The binder covers a surface of the target, a muconolactone isomerase domain-containing protein, where helices lie beside the exposed edge of a β-sheet. Hydrophobic side chains line the space between them, and charged ones ring it. All structures and outcomes here come from computation, not measurement.

Target sequence: MRTLLKFTSDITAGNTAIADGRLPAVIKDTMDRLKPEAAYFFAENGNRTGLLVFDLKDVSDIPSIAEPLFITLKAKVEFIPVMNADDLQKGLKTAVKTKYVTEQ

Starting minibinder, 90 residues: SLEEINEVIDQLQDFIDKGNVPDAIKKEFENLKEKAKKIGTPKQEADVARLLFITFWMLLGAGDNPEPDKLMLELHRKKDGTYGIKLVPQ

Predicted structure:
């Protein structure tokens, strides 16, 4: 299932993780594991923020993905189901055929 | 691509030169530039792209240059497993 991981590093924990080398390591390990189709890194309200779009194969993987980010970066972590344009078009074909949409 | 990687390297160099960034970030960037000169495989290119985004992410809120905070580093995975990479406006 196409999933957006958003993680927001705590400022102090992020700075500490840079100084001790844990920030590069945890991000490398996350990227190597998830192999995202797209990634975005930026500052949001002064916090180091990342977005990773990847295929979440089983929801039971969420704790093992999130825990390194919680521990290392004291991060806020969100997992959001998302669609690309093709996913949305496919979904709309079924929605058009429901009882809530009776015409073309 | 090597062209996209070298363009981002030049942009990061400019940010580092114009700011008072910590020595640890400067050292990591010098190591990254040396690795970029030695790219010969798609795996090496992907490794350098990953290091580029980590370096950019460390620059956010570092030093006194606010220009990196207005940007984001975009990565997109290609069919061959390498990443397209560029700095874009937020």
């Amino acid at each position: 299932m196409r999933t957006l991981l958003k993680f927001t590093s705590d400022i102090t924990a992020g700075n500490t993780a840079i100084a001790d080398g844990r920030l590069p390591a945890v991000i490398k390990d996350t990227m190597d594991r998830l192999k995202p189709e797209a990634a975005y890194f930026f500052a949001e309200n002064g916090n180091r923020t990342g977005l990773l779009v990847f295929d979440l194969k089983d929801v039971s993987d969420i704790p093992s993905i999130a825990e390194p980010l919680f521990i290392t970066l004291k991060a806020k972590v969100e997992f959001i189901p998302v669609m690309n344009a093709d996913d949305l078009q496919k979904g709309l074909k079924t929605a058009v055929k429901t009882k809530y949409v009776t015409e073309q | 691509s090597l062209e996209e990687i070298n363009e981002v390297i030049d942009q990061l160099q400019d940010f580092i030169d114009k700011g008072n960034v910590p020595d640890a970030i400067k050292k990591e960037f010098e190591n990254l530039k040396e690795k970029a000169k030695k790219i010969g495989t798609p795996k090496q290119e992907a490794d350098v792209a990953r290091l580029l985004f980590i370096t950019f992410w460390m620059l956010l809120g570092a030093g006194d240059n606010p220009e990196p905070d207005k940007l984001m580093l975009e990565l997109h995975r290609k069919k061959d497993g390498t990443y397209g990479i560029k700095l874009v406006p937020q």

The starting binder is the first running best. Every swap is made in the binder and is carried forward only where stated.

## Design 1: position 71

With L to F at position 71, the design is predicted to perform on par with the running best. Either side chain, in the binder's first strand, only grazes target F41 and F42, so the ring probably has little to add.

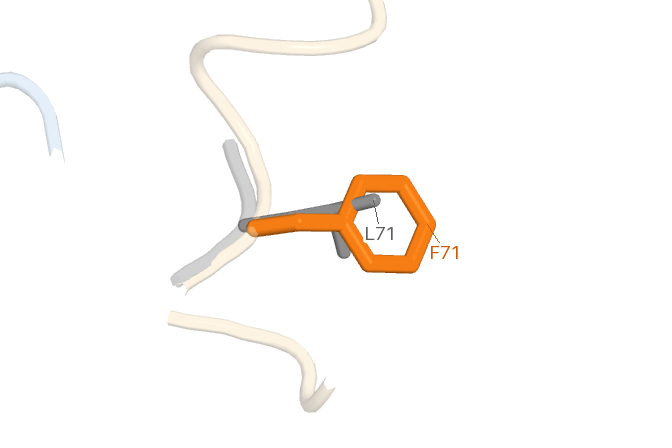
L to F at position 71, with the old side chain gray and the new one orange; target residues, blue in other close-ups, are too distant to draw. In every panel, a dashed line is a polar contact in that particular model; the text goes by what most predictions agree on, which may be fewer bonds.

## Design 2: positions 74 and 77

For E to F at position 74 with R to I at position 77, the predicted binding outlook is strongly negative. In the first strand, E74 rested on target Y40, while R77 lay along target K35, P36 and E37, pairing backbones with E37. The variant cannot be placed reliably, so neither swap can be singled out.

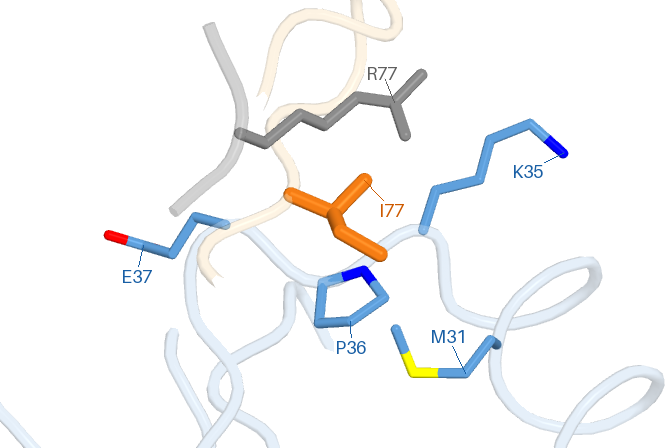
R to I at position 77, overlaid on the earlier pose beside target M31, K35, P36 and E37.

## Design 3: position 90

Q to W at position 90 is modelled as a probable impairment. This terminal residue keeps target F42 and reaches E44 but loses its hydrogen bond to the A43 backbone. Binder D69 also leaves A43, suggesting that the large ring disturbs this corner.

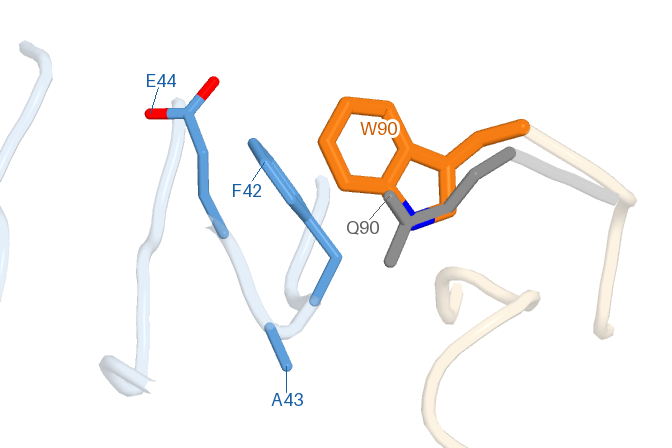
Q to W at position 90, with target F42, A43 and E44.

## Design 4: positions 60 and 90

Honestly, L to V at position 60 with Q to M at position 90 looks like a wash in the prediction. The shorter loop residue V60 keeps target A43 but loses F42 and a backbone hydrogen bond to R48, while binder M90 keeps only F42. New packing against target F41 and M31 may offset these and other losses.

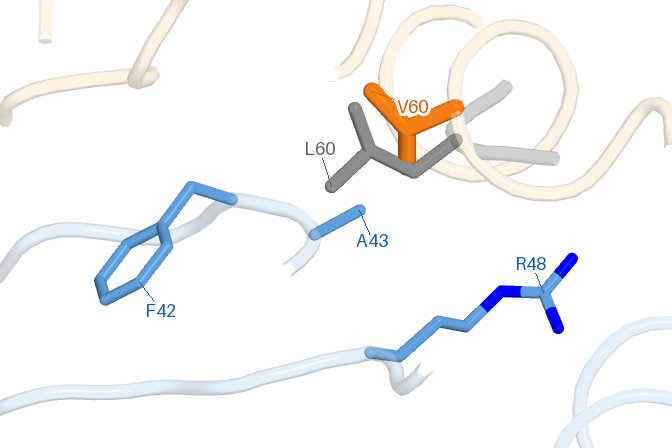
L to V at position 60, with target F42, A43 and R48.

## Design 5: positions 60 and 69

With L to R at position 60 and D to E at position 69, the design is expected to perform worse than the running best. Binder L60 covered target F42 and A43, and D69 also met A43. Arginine's charge may suit that nonpolar patch poorly, though the new pose is uncertain.

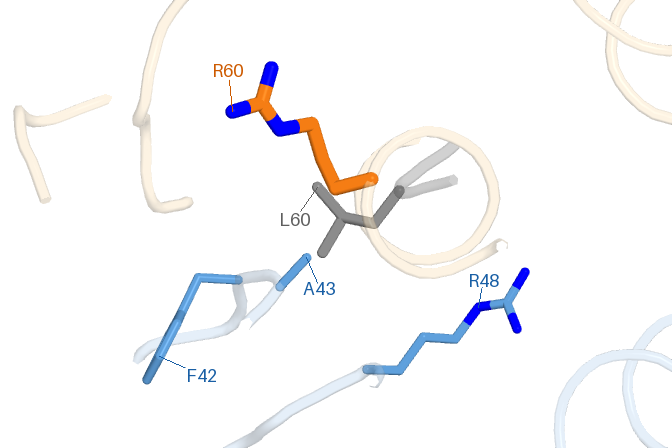
L to R at position 60, with target F42, A43 and R48.

## Design 6: position 75

For L to P at position 75, the computed outlook is strongly negative. Binder L75 paired its backbone with target A39, and no dependable pose emerges for the variant. Proline lacks an amide hydrogen and restricts the backbone, so it probably disrupts the strand pairing.

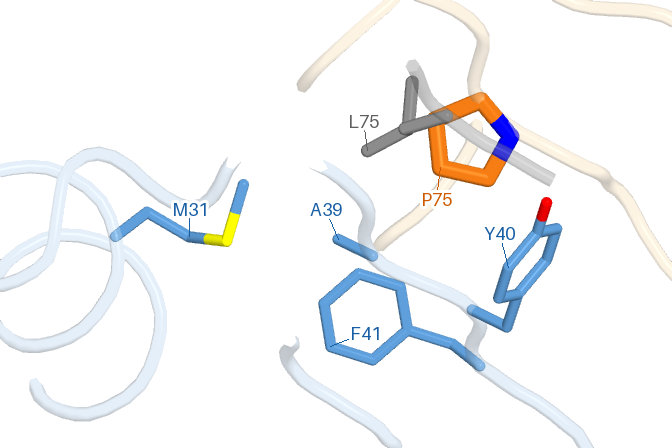
L to P at position 75, with target M31, A39, Y40 and F41.

## Design 7: position 69

D to E at position 69 alone is modelled as a probable wash. Either acid touches target A43 from the binder's fourth helix. This points to the arginine as the likelier problem in design 5.

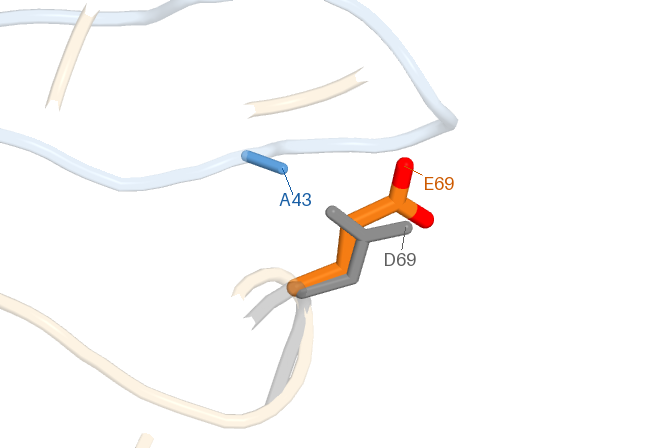
D to E at position 69, with target A43.

## Design 8: position 57

W to F at position 57 looks like a large improvement in predicted binding. From the binder's third helix, phenylalanine keeps the pocket formed by target F7, L23, I27, F41, R48 and T49, giving up tryptophan's hydrogen bond to T49 and its contact with target L73. Neighboring binder F56 now meets F41. The smaller ring may let the helix seat more comfortably. This becomes the running best.

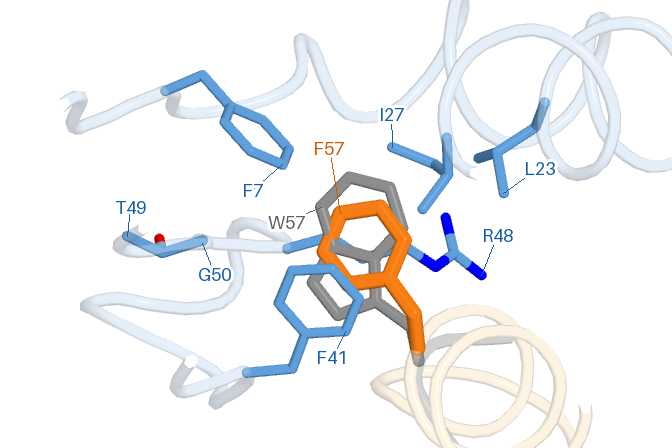
W to F at position 57, among target F7, L23, I27, F41, R48, T49 and G50.

## Design 9: positions 54 and 74

With I to F at position 54 and E to F at position 74, the design is predicted to trail the running best. In the third helix, F54 keeps target P24 but trades I27 and K28 for I18, while position 74 still meets target Y40. A poor fit at 54 is plausible, but is not tested alone.

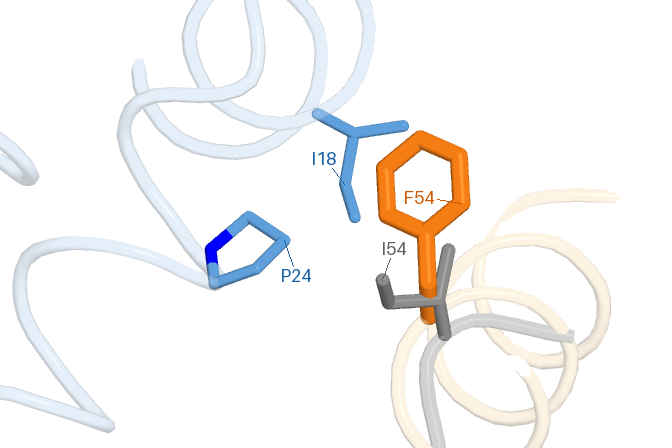
I to F at position 54, with the old binder overlaid on the new pose near target I18 and P24.

## Design 10: position 50

For R to Y at position 50, the predicted binding outlook is strongly negative. This third-helix residue exchanges a salt bridge with target D32 for contact with K28. Binder I54 loses K28, and binder L60 loses its hydrogen bond to target R48, so the rigid ring may be unsettling the wider fit.

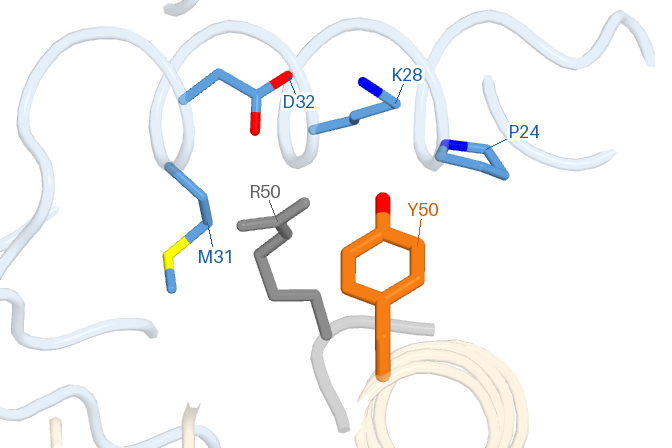
R to Y at position 50, with target P24, K28, M31 and D32.

## Design 11: position 57

F to R at position 57 is modelled as a probable impairment, and a large one. Arginine abandons the pocket and only brushes target I18, and the binder shifts. Burying a charge among hydrophobic residues, beside target R48, is presumably too costly.

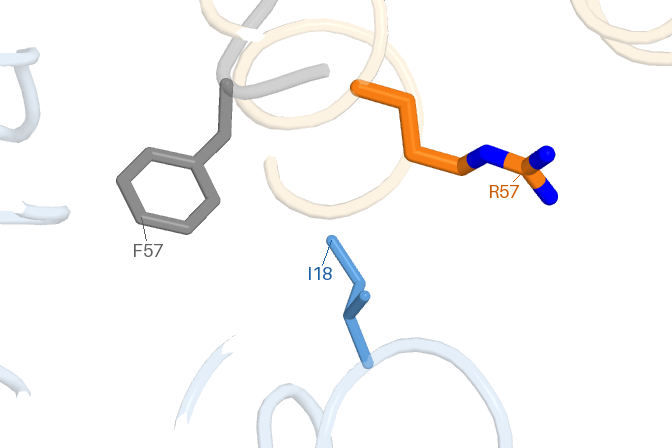
F to R at position 57, with the old binder overlaid on the new pose near target I18.

## Design 12: position 77

Honestly, R to Q at position 77 looks like a step backward in the prediction. Glutamine keeps the backbone hydrogen bond with target E37 but no longer lies against K35 or E37. Losing the positive charge near that glutamate may be what matters.

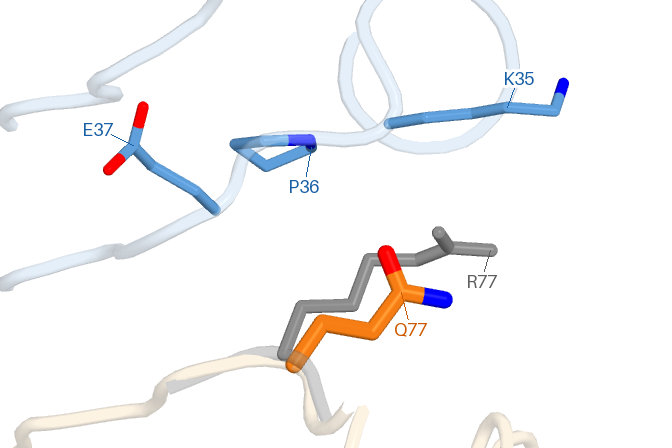
R to Q at position 77, with target K35, P36 and E37.

## Design 13: positions 28 and 50

With E to Y at position 28 and R to I at position 50, the design is predicted to perform far better than the running best. In the binder's second helix, Y28 reaches target P24, where glutamate had no lasting contact. Binder I50 gives up the salt bridge to target D32 and settles against K28 and M31. Target K28 also gains a salt bridge with binder D47 and contact with L51.

A compact hydrophobic residue at 50 may suit the carbon-rich stem of that lysine better than arginine or tyrosine does, but the credit cannot be divided between the swaps. Both enter the running best.

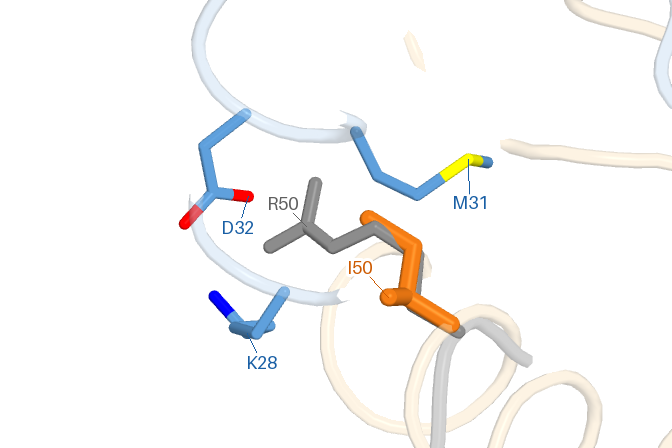
R to I at position 50, with target K28, M31 and D32.

## Design 14: positions 73 and 75

For L to Y at position 73 with L to F at position 75, the computed outlook is negative. These strand residues keep their backbone bonds to target F41 and A39, and F75 adds packing against A39 while retaining M31. The contacts do not explain the decline.

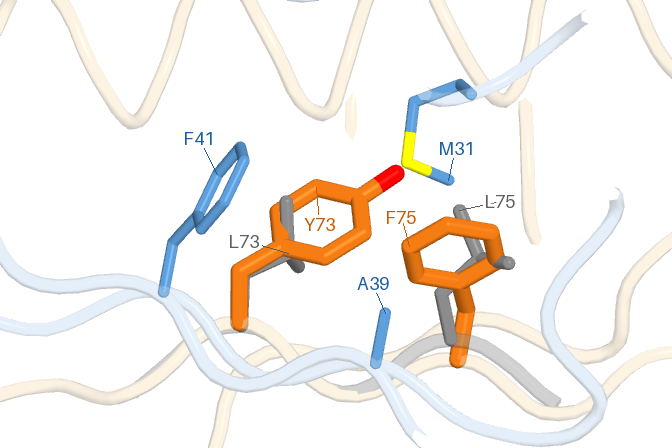
L to Y at position 73 and L to F at position 75, with target M31, A39 and F41.

## Design 15: positions 56 and 58

F to N at position 56 with M to Q at position 58 is modelled as a probable severe impairment. Binder N56 all but loses target F41, as does the backbone of binder L73, whose hydrogen bond to it disappears. Binder Q58 keeps methionine's contacts with target I18, L23 and P24. Both swaps put polar amides beside nonpolar surface, so either could be responsible.

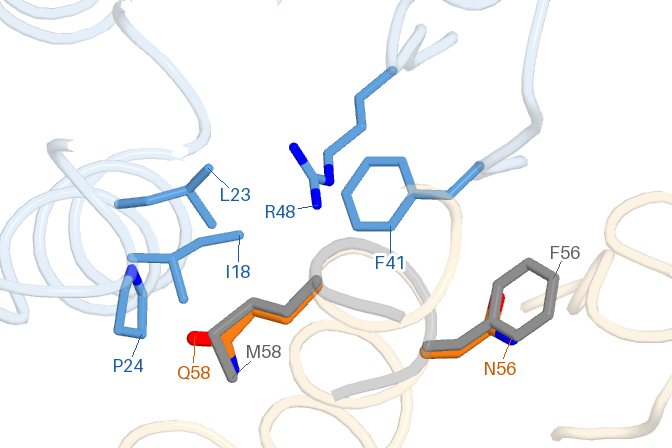
F to N at position 56 and M to Q at position 58, with target I18, L23, P24, F41 and R48.

## Design 16: position 53

F to A at position 53 looks like an improvement in predicted binding. From the third helix, phenylalanine touched target M31, A39, Y40 and F41. Alanine keeps only F41, while binder L60 gains target A43. The ring may have been crowding the interface, since touching more residues need not mean fitting better. This becomes the running best.

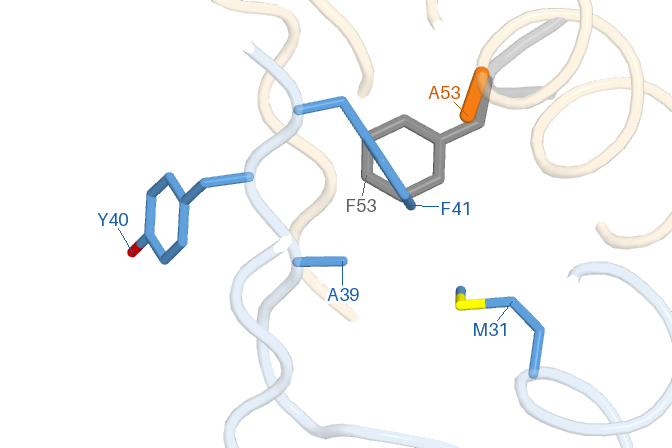
F to A at position 53, with target M31, A39, Y40 and F41.

## Design 17: positions 47 and 58

With D to R at position 47 and M to Y at position 58, the design is expected to perform worse than the running best. Position 47 loses its salt bridge to target K28. Binder Y58 keeps methionine's partners, but binder A24 and A25's neighbor-free contact aside, the second helix loses its hold on target I18 at positions 24 and 25. Charge reversal, added bulk or both may be to blame.

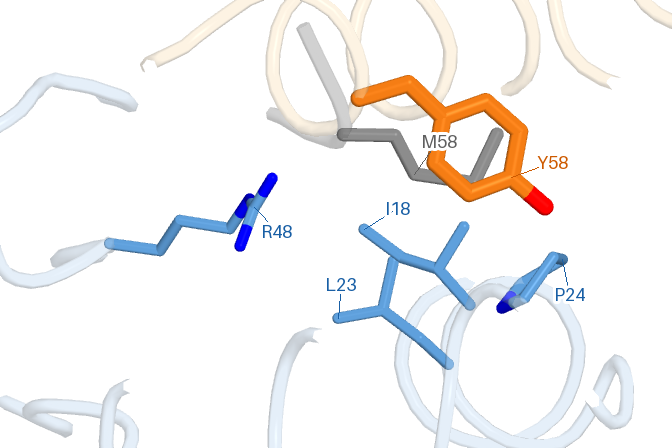
M to Y at position 58, with target I18, L23, P24 and R48.

## Design 18: position 73

For L to P at position 73, the predicted binding outlook is negative. Proline still touches target F41 and keeps a backbone hydrogen bond, which it can accept but cannot donate. Binder A24, F56 and F57 lose target I18, F41 and L23, respectively, suggesting that strain in the strand spreads to the helices.

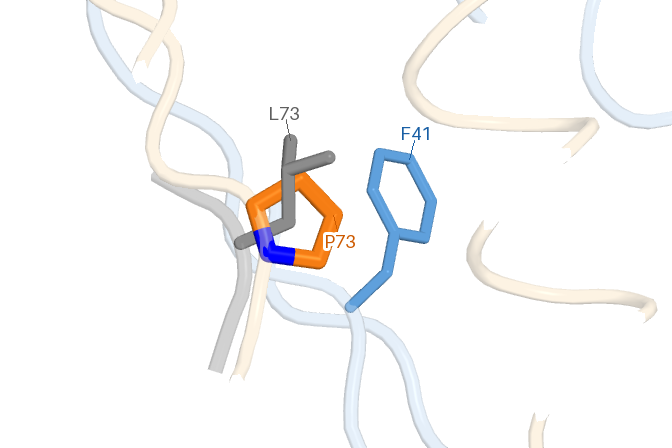
L to P at position 73, with target F41.

## Design 19: position 77

R to K at position 77 is modelled as a probable wash. Lysine lets go of target K35 and P36 but keeps both packing and backbone pairing with E37. Set beside the glutamine result, this suggests that a long, positive side chain near E37 is the useful feature.

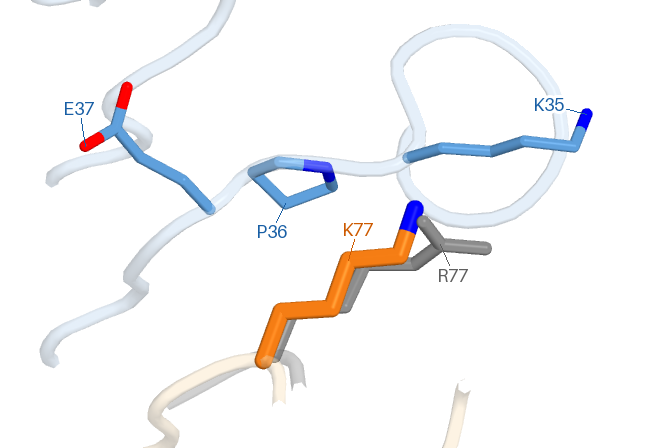
R to K at position 77, with target K35, P36 and E37.

## What this target wants

The overall best is design 16, with a confidently modelled interface and far better predicted binding than the start. It carries E to Y at position 28, R to I at position 50, F to A at position 53 and W to F at position 57.

Final sequence: SLEEINEVIDQLQDFIDKGNVPDAIKKYFENLKEKAKKIGTPKQEADVAILLAITFFMLLGAGDNPEPDKLMLELHRKKDGTYGIKLVPQ

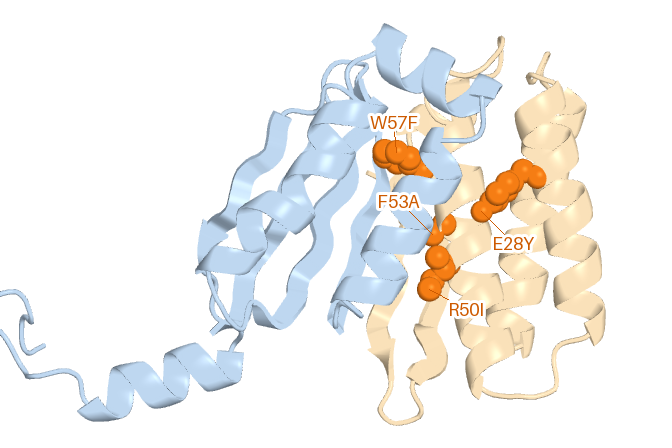
The final complex, with the target pale blue, the binder pale orange and side chains that differ from the start as orange spheres.

The predictions favor a hydrophobic third helix whose side chains are sized to the surface. Binder F57 fills the central pocket, a small residue at 53 sits against target F41, and nonpolar residues at 54, 56 and 58 surround them. Along the target's helices, they favor binder Y28 and I50 as a pair, with an acid at 47 facing target K28.

At the sheet edge, they favor a regular strand in which binder positions 73, 75 and 77 pair with target F41, A39 and E37, carrying leucines at the first two and arginine or lysine at the last. Positions 69 and 71 tolerate the conservative swaps tried, and position 60 appears to prefer a nonpolar side chain.

The predictions disfavor proline in the pairing strand, arginine in the pocket, tyrosine at 50, glutamine at 77 and tryptophan at 90. Less certainly, because the swaps come in pairs, they also argue against arginine at 47 or 60, polar amides at 56 and 58, and aromatic rings at 54, 58, 73 and 75.